Researcher: The target is a C-type lectin domain-containing protein from Astyanax mexicanus.

Target sequence: NMLYKNGWTYFHSGMYYYSTEKKTWSEARQNCKEKGADLVIINSEKEQRFIDEKFGQAWIGLTDHGSEGVWKWVDGSSMTNGYWRRGEPNGVGDEDCVESGYNNEKNWSWNDLSCTIERRWICERRLFT

Starting minibinder: MSYSAMEIVEMLMMIVMNLLDEYEYKKEDDDDDDDDDDGDDDDEYEILQYIITPLFELYDKLQ

Computed backbone of the complex, before any changes:
């Protein structure tokens, strides 16, 4: 047996942590902050594919809580390209948070849902930036 | 030449990052997956991920 890694995985100048627990979006974000990270920001198709290959269903760092229908990443930047499932976001009122990997789907797998639902999550910390 | 502990950790991390990035680049360009179940390239990738994790944690503590 090789030594078990501490739950962090490297990809393209970032470290990614996939939780073993399920928590609400806010609790998940706080956990990431305590690790010196934040919920993952997905900036490219390559990054989405990496997440799909290594991880599963998870909260990501995207919300429209500030203004309904206006999706913002946890760093305050606006979403430019979304990897939404067909028919998402569906615009249902209190579904202000986003998960990747809905129903174990790949690539186009983002789903909006209530921030109070408990899910696993992915933290990201960029290196040397 | 003299290096601080932080500088040594950063240098090691960058070496391992480059190797991991090159692994991902080669995987992306390969028409045939050379997946060999007897101790193959996946083992090397896992070892590199194993190495960078404690380096990252040490880097974080030294900041």
């Amino acid at each position: 047996n090789m030594l078990y890694k501490n739950g962090w995985t490297y990809f393209h100048s970032g470290m990614y942590y996939y939780s073993t627990e399920k928590k609400t979006w806010s609790e998940a974000r706080q956990n990431c902050k305590e690790k010196g990270a934040d919920l993952v920001i997905i900036n490219s198709e390559k990054e989405q594919r990496f997440i799909d290959e290594k991880f599963g269903q998870a909260w990501i760092g995207l919300t429209d809580h500030g203004s309904e229908g206006v999706w913002k990443w946890v760093d305050g930047s606006s979403m430019t390209n979304g990897y939404w499932r067909r028919g998402e976001p569906n615009g249902v009122g209190d579904e202000d948070c986003v998960e990747s990997g809905y129903n174990n789907e790949k690539n186009w797998s983002w789903n909006d849902l209530s921030c109070t639902i408990e899910r696993r999550w992915i933290c990201e910390r960029r290196l040397f930036t | 030449m003299s290096y601080s502990a932080m500088e040594i950790v950063e240098m090691l991390m960058m070496i391992v990052m480059n190797l991991l990035d090159e692994y991902e680049y080669k995987k992306e360009d390969d028409d045939d997956d050379d997946d060999d179940d007897d101790g193959d390239d996946d083992d090397e990738y896992e070892i590199l991920q194993y190495i960078i994790t404690p380096l990252f944690e040490l880097y974080d503590k030294l900041q």

Nothing here is measured: the structures are predicted, and a computed score decides each outcome.

How does the binder fare with L20→F, Y45→H and E46→F?

Modeller: Predicted binding is far weaker, with no reliable placement on the target. In the parent, L20 rests on target Y10, Y45 lies against target K54, and E46 forms a salt bridge with target K5. Crowding or the lost charge pair could be responsible.

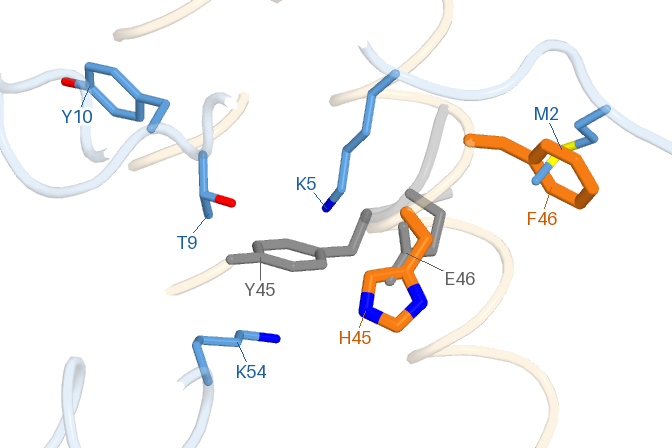
Y45→H and E46→F overlaid on the parent's pose near target K5 and K54, with old side chains gray, new ones orange and target residues blue. The close-ups each come from a single predicted structure, whose polar contacts are dashed; only those that persist from model to model count as bonds in the text.

Researcher: What about Y50→I in helix 2?

Modeller: The score is essentially unchanged, and the parent stays. Y50 hydrogen-bonds to the backbone of target M2 and L3 and packs against L3 and Y4. Isoleucine makes no lasting contact, while binder I52 picks up target M15. The tyrosine seems dispensable.

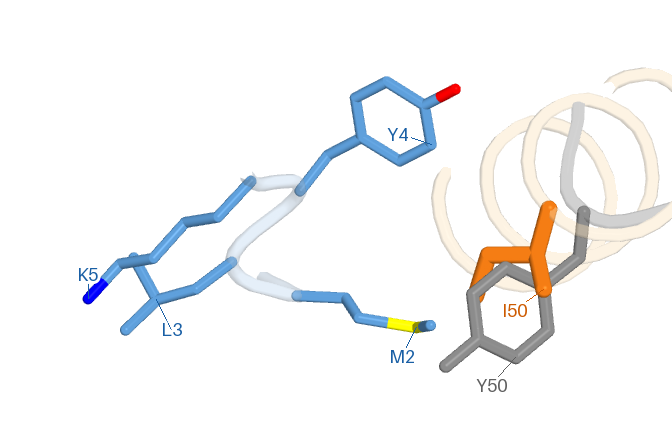
Y50→I beside target M2, L3 and Y4.

Researcher: And shortening two side chains, with E28→D and Q49→N?

Modeller: That is a predicted loss. D28 preserves the salt bridge to target K46. However, Q49 lies against target Y10 and hydrogen-bonds to its backbone, whereas N49 only grazes it. Binder Y50 also leaves target L3. Reduced reach at 49 is a plausible cause, though not isolated.

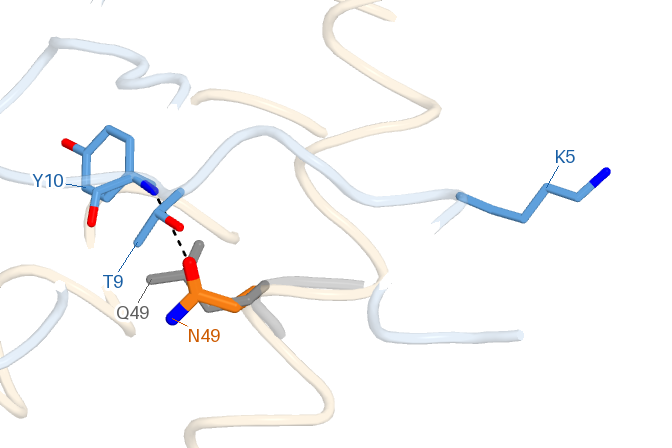
Q49→N near target T9 and Y10.

Researcher: What does E24→D do in helix 1?

Modeller: It is computed to be neutral and is not kept. Aspartate still touches target F11 and adds H12, but apparently neither acid has an advantage beside these rings.

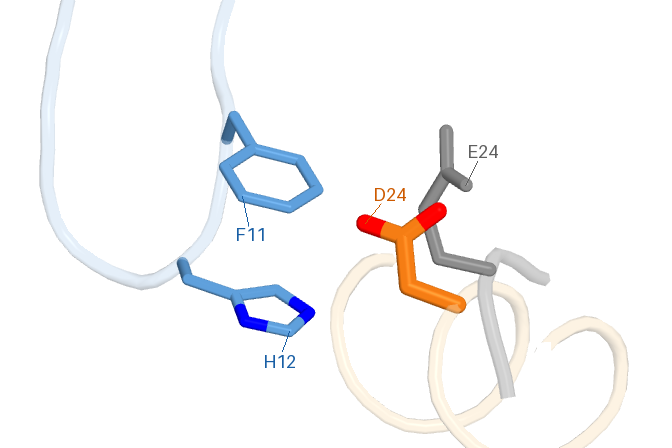
E24→D with target F11 and H12.

Researcher: How about E24→M, F56→Y and D60→H?

Modeller: The variant is far inferior by the score, and its docking is uncertain. Besides changing the contact with target F11, it adds a hydroxyl where F56 nestles among target W8, M15, R125 and L127, and removes the acid that pairs with R125. Burying a polar group or breaking that pair could each be costly.

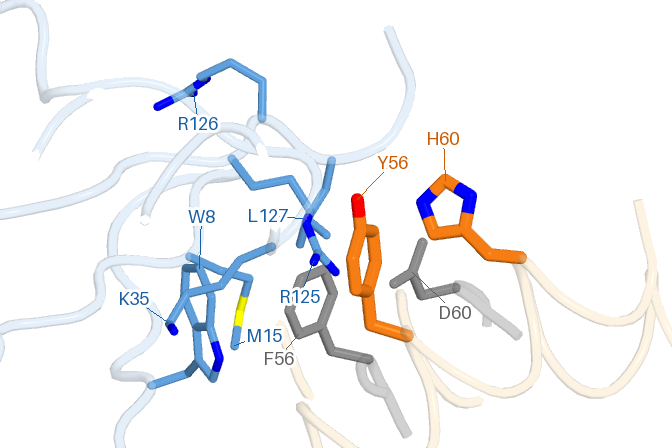
F56→Y and D60→H near target W8, M15, R125 and L127.

Researcher: Suppose tryptophan goes in twice, as M17→W and Q63→W?

Modeller: A large predicted loss follows, with no dependable binding geometry. Terminal Q63 merely brushes target R125, but M17 fits among target Y10, S13, L127 and F128. I suspect a rigid indole cannot fit where flexible methionine does.

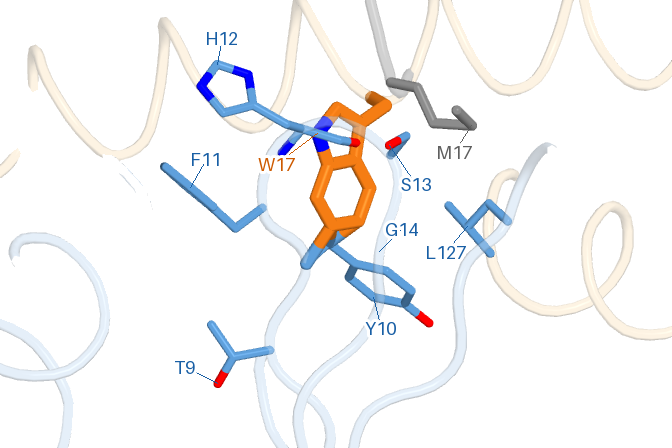
M17→W among target Y10, S13 and L127.

Researcher: What happens with E57→P?

Modeller: It is computed to be strongly unfavorable. The hydrogen bond from E57 to target N6 fades to a glancing contact, and binder Y50 slips off target L3. Proline lacks a backbone amide hydrogen, so it may also distort helix 2.

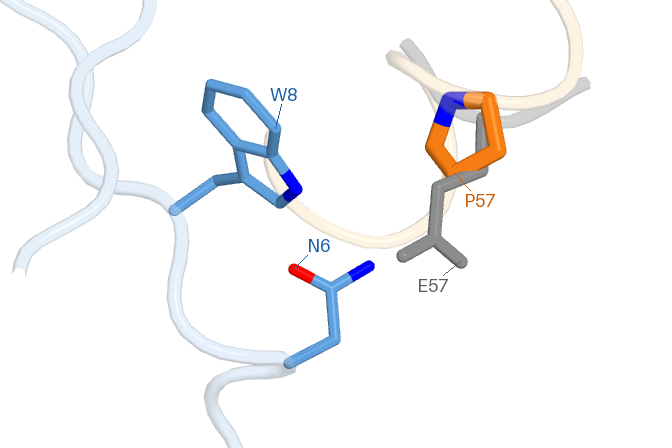
E57→P near target N6 and W8.

Researcher: And Y50→P, earlier in that helix?

Modeller: Predicted binding is much weaker, and no trustworthy complex emerges. Isoleucine gives up the tyrosine's contacts with target M2, L3 and Y4 without penalty, so proline's effect on the backbone is the likelier explanation.

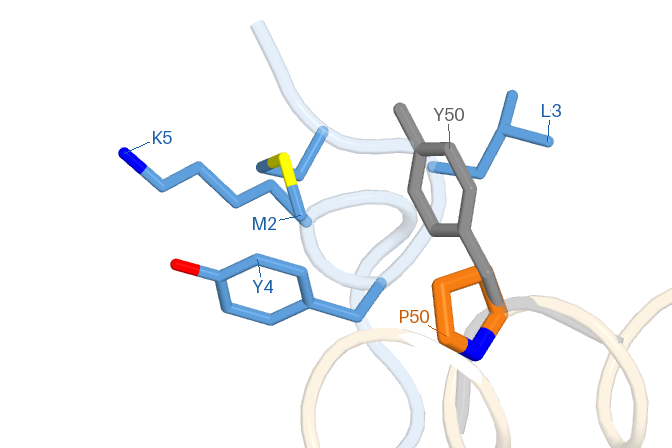
Y50→P alongside target M2, L3 and Y4.

Researcher: What does E24→Y bring?

Modeller: A predicted gain, making this variant the parent. Tyrosine keeps the packing on target F11 and adds a hydrogen bond to target E53. Its ring and long-reaching hydroxyl plausibly suit these neighbors better than either acid. Elsewhere, binder K27 loses its salt bridge to E53, binder E46 replaces Y45 at target K54, and binder I52 and T53 meet target M15 and K5, respectively.

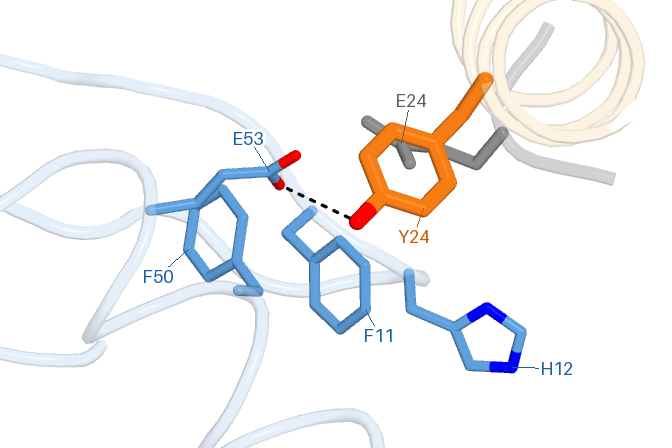
E24→Y with target F11, F50 and E53.

Researcher: How does that parent take M14→T, M17→W and F56→M?

Modeller: The result is far inferior by the score, with no settled pose. All three positions meet the target's hydrophobic patch around L127 and F128. M17→W has now appeared in two large losses, though never alone, so its share remains uncertain.

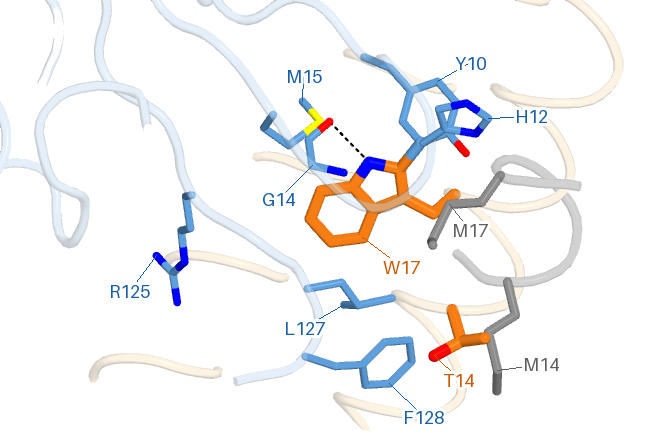
M17→W and M14→T near target Y10, L127 and F128.

Researcher: What about Y25→E with F56→L?

Modeller: Predicted binding is stronger, and both mutations carry forward. Y25 has no stable partner, whereas E25 hydrogen-bonds to target H12 and forms a salt bridge with target K46. L56 keeps target R125 and L127 but gives up W8 and M15. Binder Y24 gains target F50, while binder M13 leaves target L127 and binder E46 loses its salt bridges. The new polar contacts may drive the gain, but the two mutations are not separated.

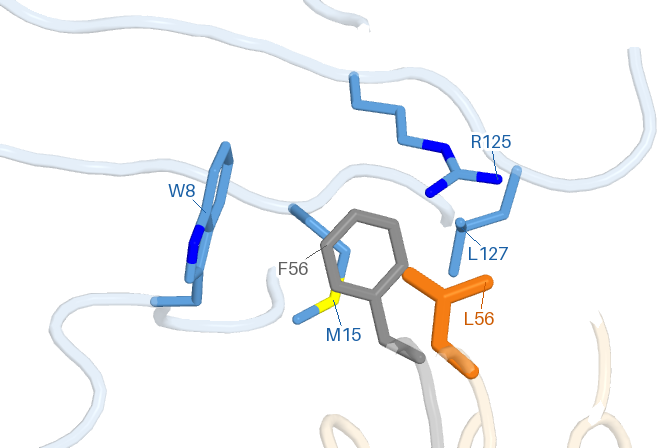
F56→L among target W8, M15, R125 and L127.

Researcher: And M1→S, E46→A and Q49→N?

Modeller: Together they are computed to be unfavorable. Positions 1 and 46 have little or no target contact to lose. N49 hydrogen-bonds to the backbone of target W8 and Y10 but no longer packs against Y10. Target E53 also trades its bond with binder Y24 for one with K27. Both asparagine variants lose that Y10 packing, which suggests glutamine's length matters.

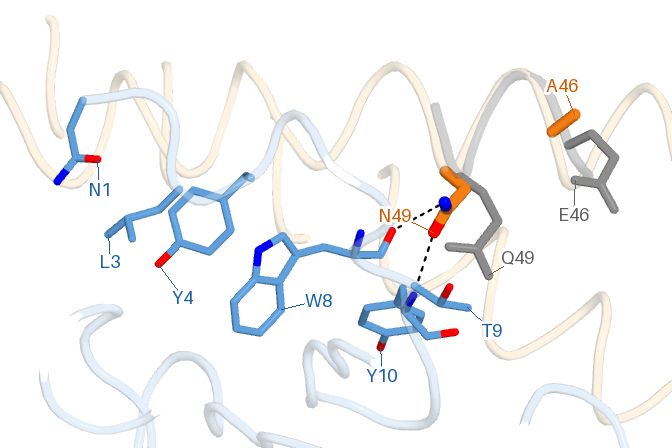
Q49→N and E46→A near target Y4, W8, T9 and Y10.

Researcher: What comes of M13→K, E46→K and D60→G?

Modeller: The predicted loss is large, and the binder's placement becomes unreliable. A charge replaces the methionine against target F128, while glycine removes the salt bridge to target R125 and may loosen the helix. Either could matter more than changing E46, which only skims target Y4.

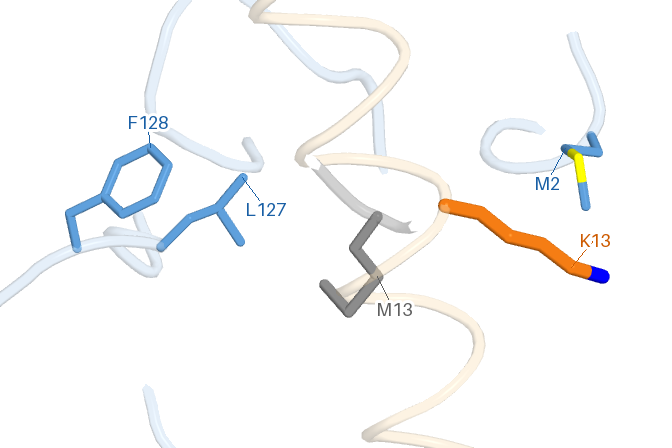
M13→K beside target L127 and F128.

Researcher: How do D21→R, E28→R and Q49→L compare with the parent?

Modeller: They are far inferior by the score, leaving no credible pose. D21 and Q49 both hydrogen-bond to target Y10, and E28 now pairs with target R49. Leucine's side chain cannot hydrogen-bond, and the arginines bring positive charge toward target K46 and R49, so several causes are possible.

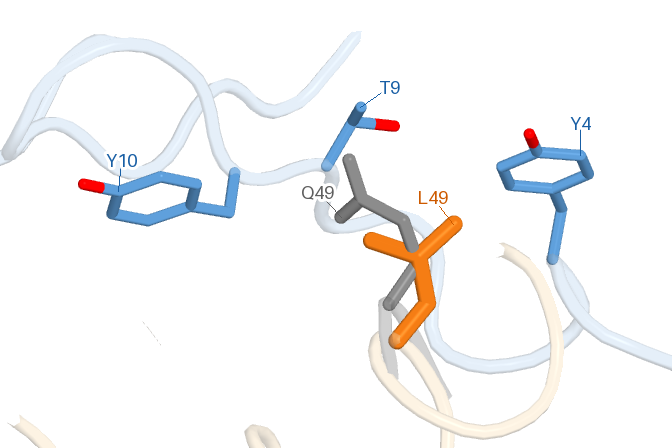
Q49→L overlaid on the parent's pose near target T9 and Y10.

Researcher: What about E46→S alone?

Modeller: Predicted binding is about the same, so the parent stands. Serine, like glutamate, hardly reaches target Y4, suggesting that this position contributes little here.

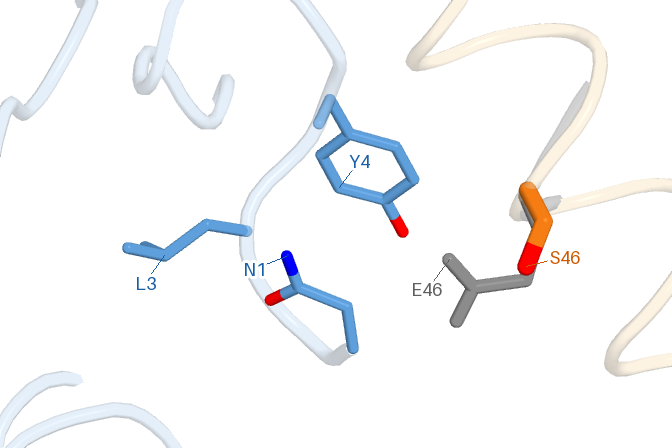
E46→S near target L3 and Y4.

Researcher: And M14→H, E28→H and Y50→K?

Modeller: This variant is superior by the score, and all three mutations are kept. H14 lies against target F128 as methionine does. H28 exchanges the salt bridge to target R49 for a hydrogen bond to target E53. Y50 by now only grazes target N6, and K50 has no persistent contact. These contacts do not reveal which mutation helps.

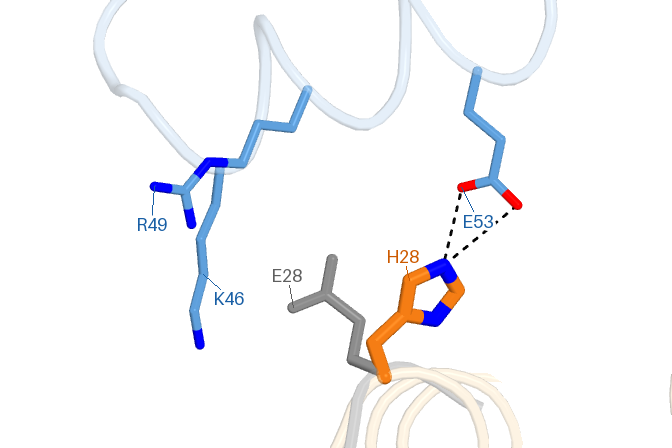
E28→H with target K46, R49 and E53.

Researcher: Which design is best overall?

Modeller: That variant, which is far superior to the start by the score and has a confidently predicted interface. It carries M14→H, E24→Y, Y25→E, E28→H, Y50→K and F56→L.

Final sequence: MSYSAMEIVEMLMHIVMNLLDEYYEKKHDDDDDDDDDDGDDDDEYEILQKIITPLLELYDKLQ

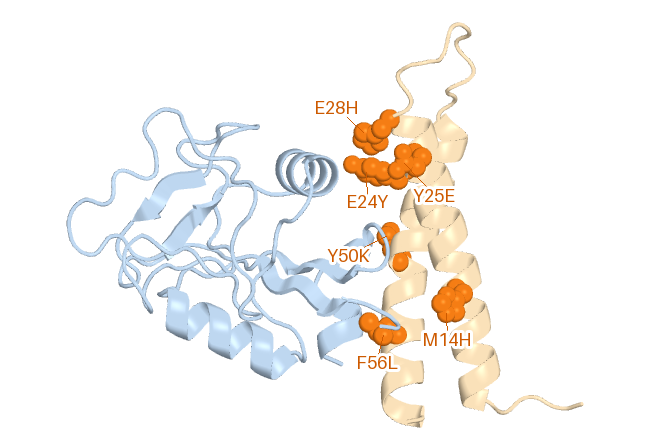
The final complex, with the target pale blue, the binder pale orange and side chains that differ from the start as orange spheres.

Researcher: What does this target want from a binder?

Modeller: The predictions favor largely nonpolar cover for target L127 and F128, supplied by binder M13, M17, L56 and Y59, with histidine accepted at 14. Around target Y10, they favor keeping binder L20 for packing, and D21 and Q49 for hydrogen bonds. Binder D60 supplies an acid for target R125. Support for these comes from contacts and combined mutations.

The clearest single gain is tyrosine at binder 24, which ends up packing on target F11 and F50 and bonding to E53. Nearby, the favored design has glutamate at 25 for target H12 and K46, and histidine at 28 for E53. Binder positions 46 and 50 are more forgiving.

The predictions argue against proline at 50 or 57 and, less certainly, against tryptophan at 17, a shorter side chain at 49, positive charge at 13, 21 or 28, and losing the acid at 60.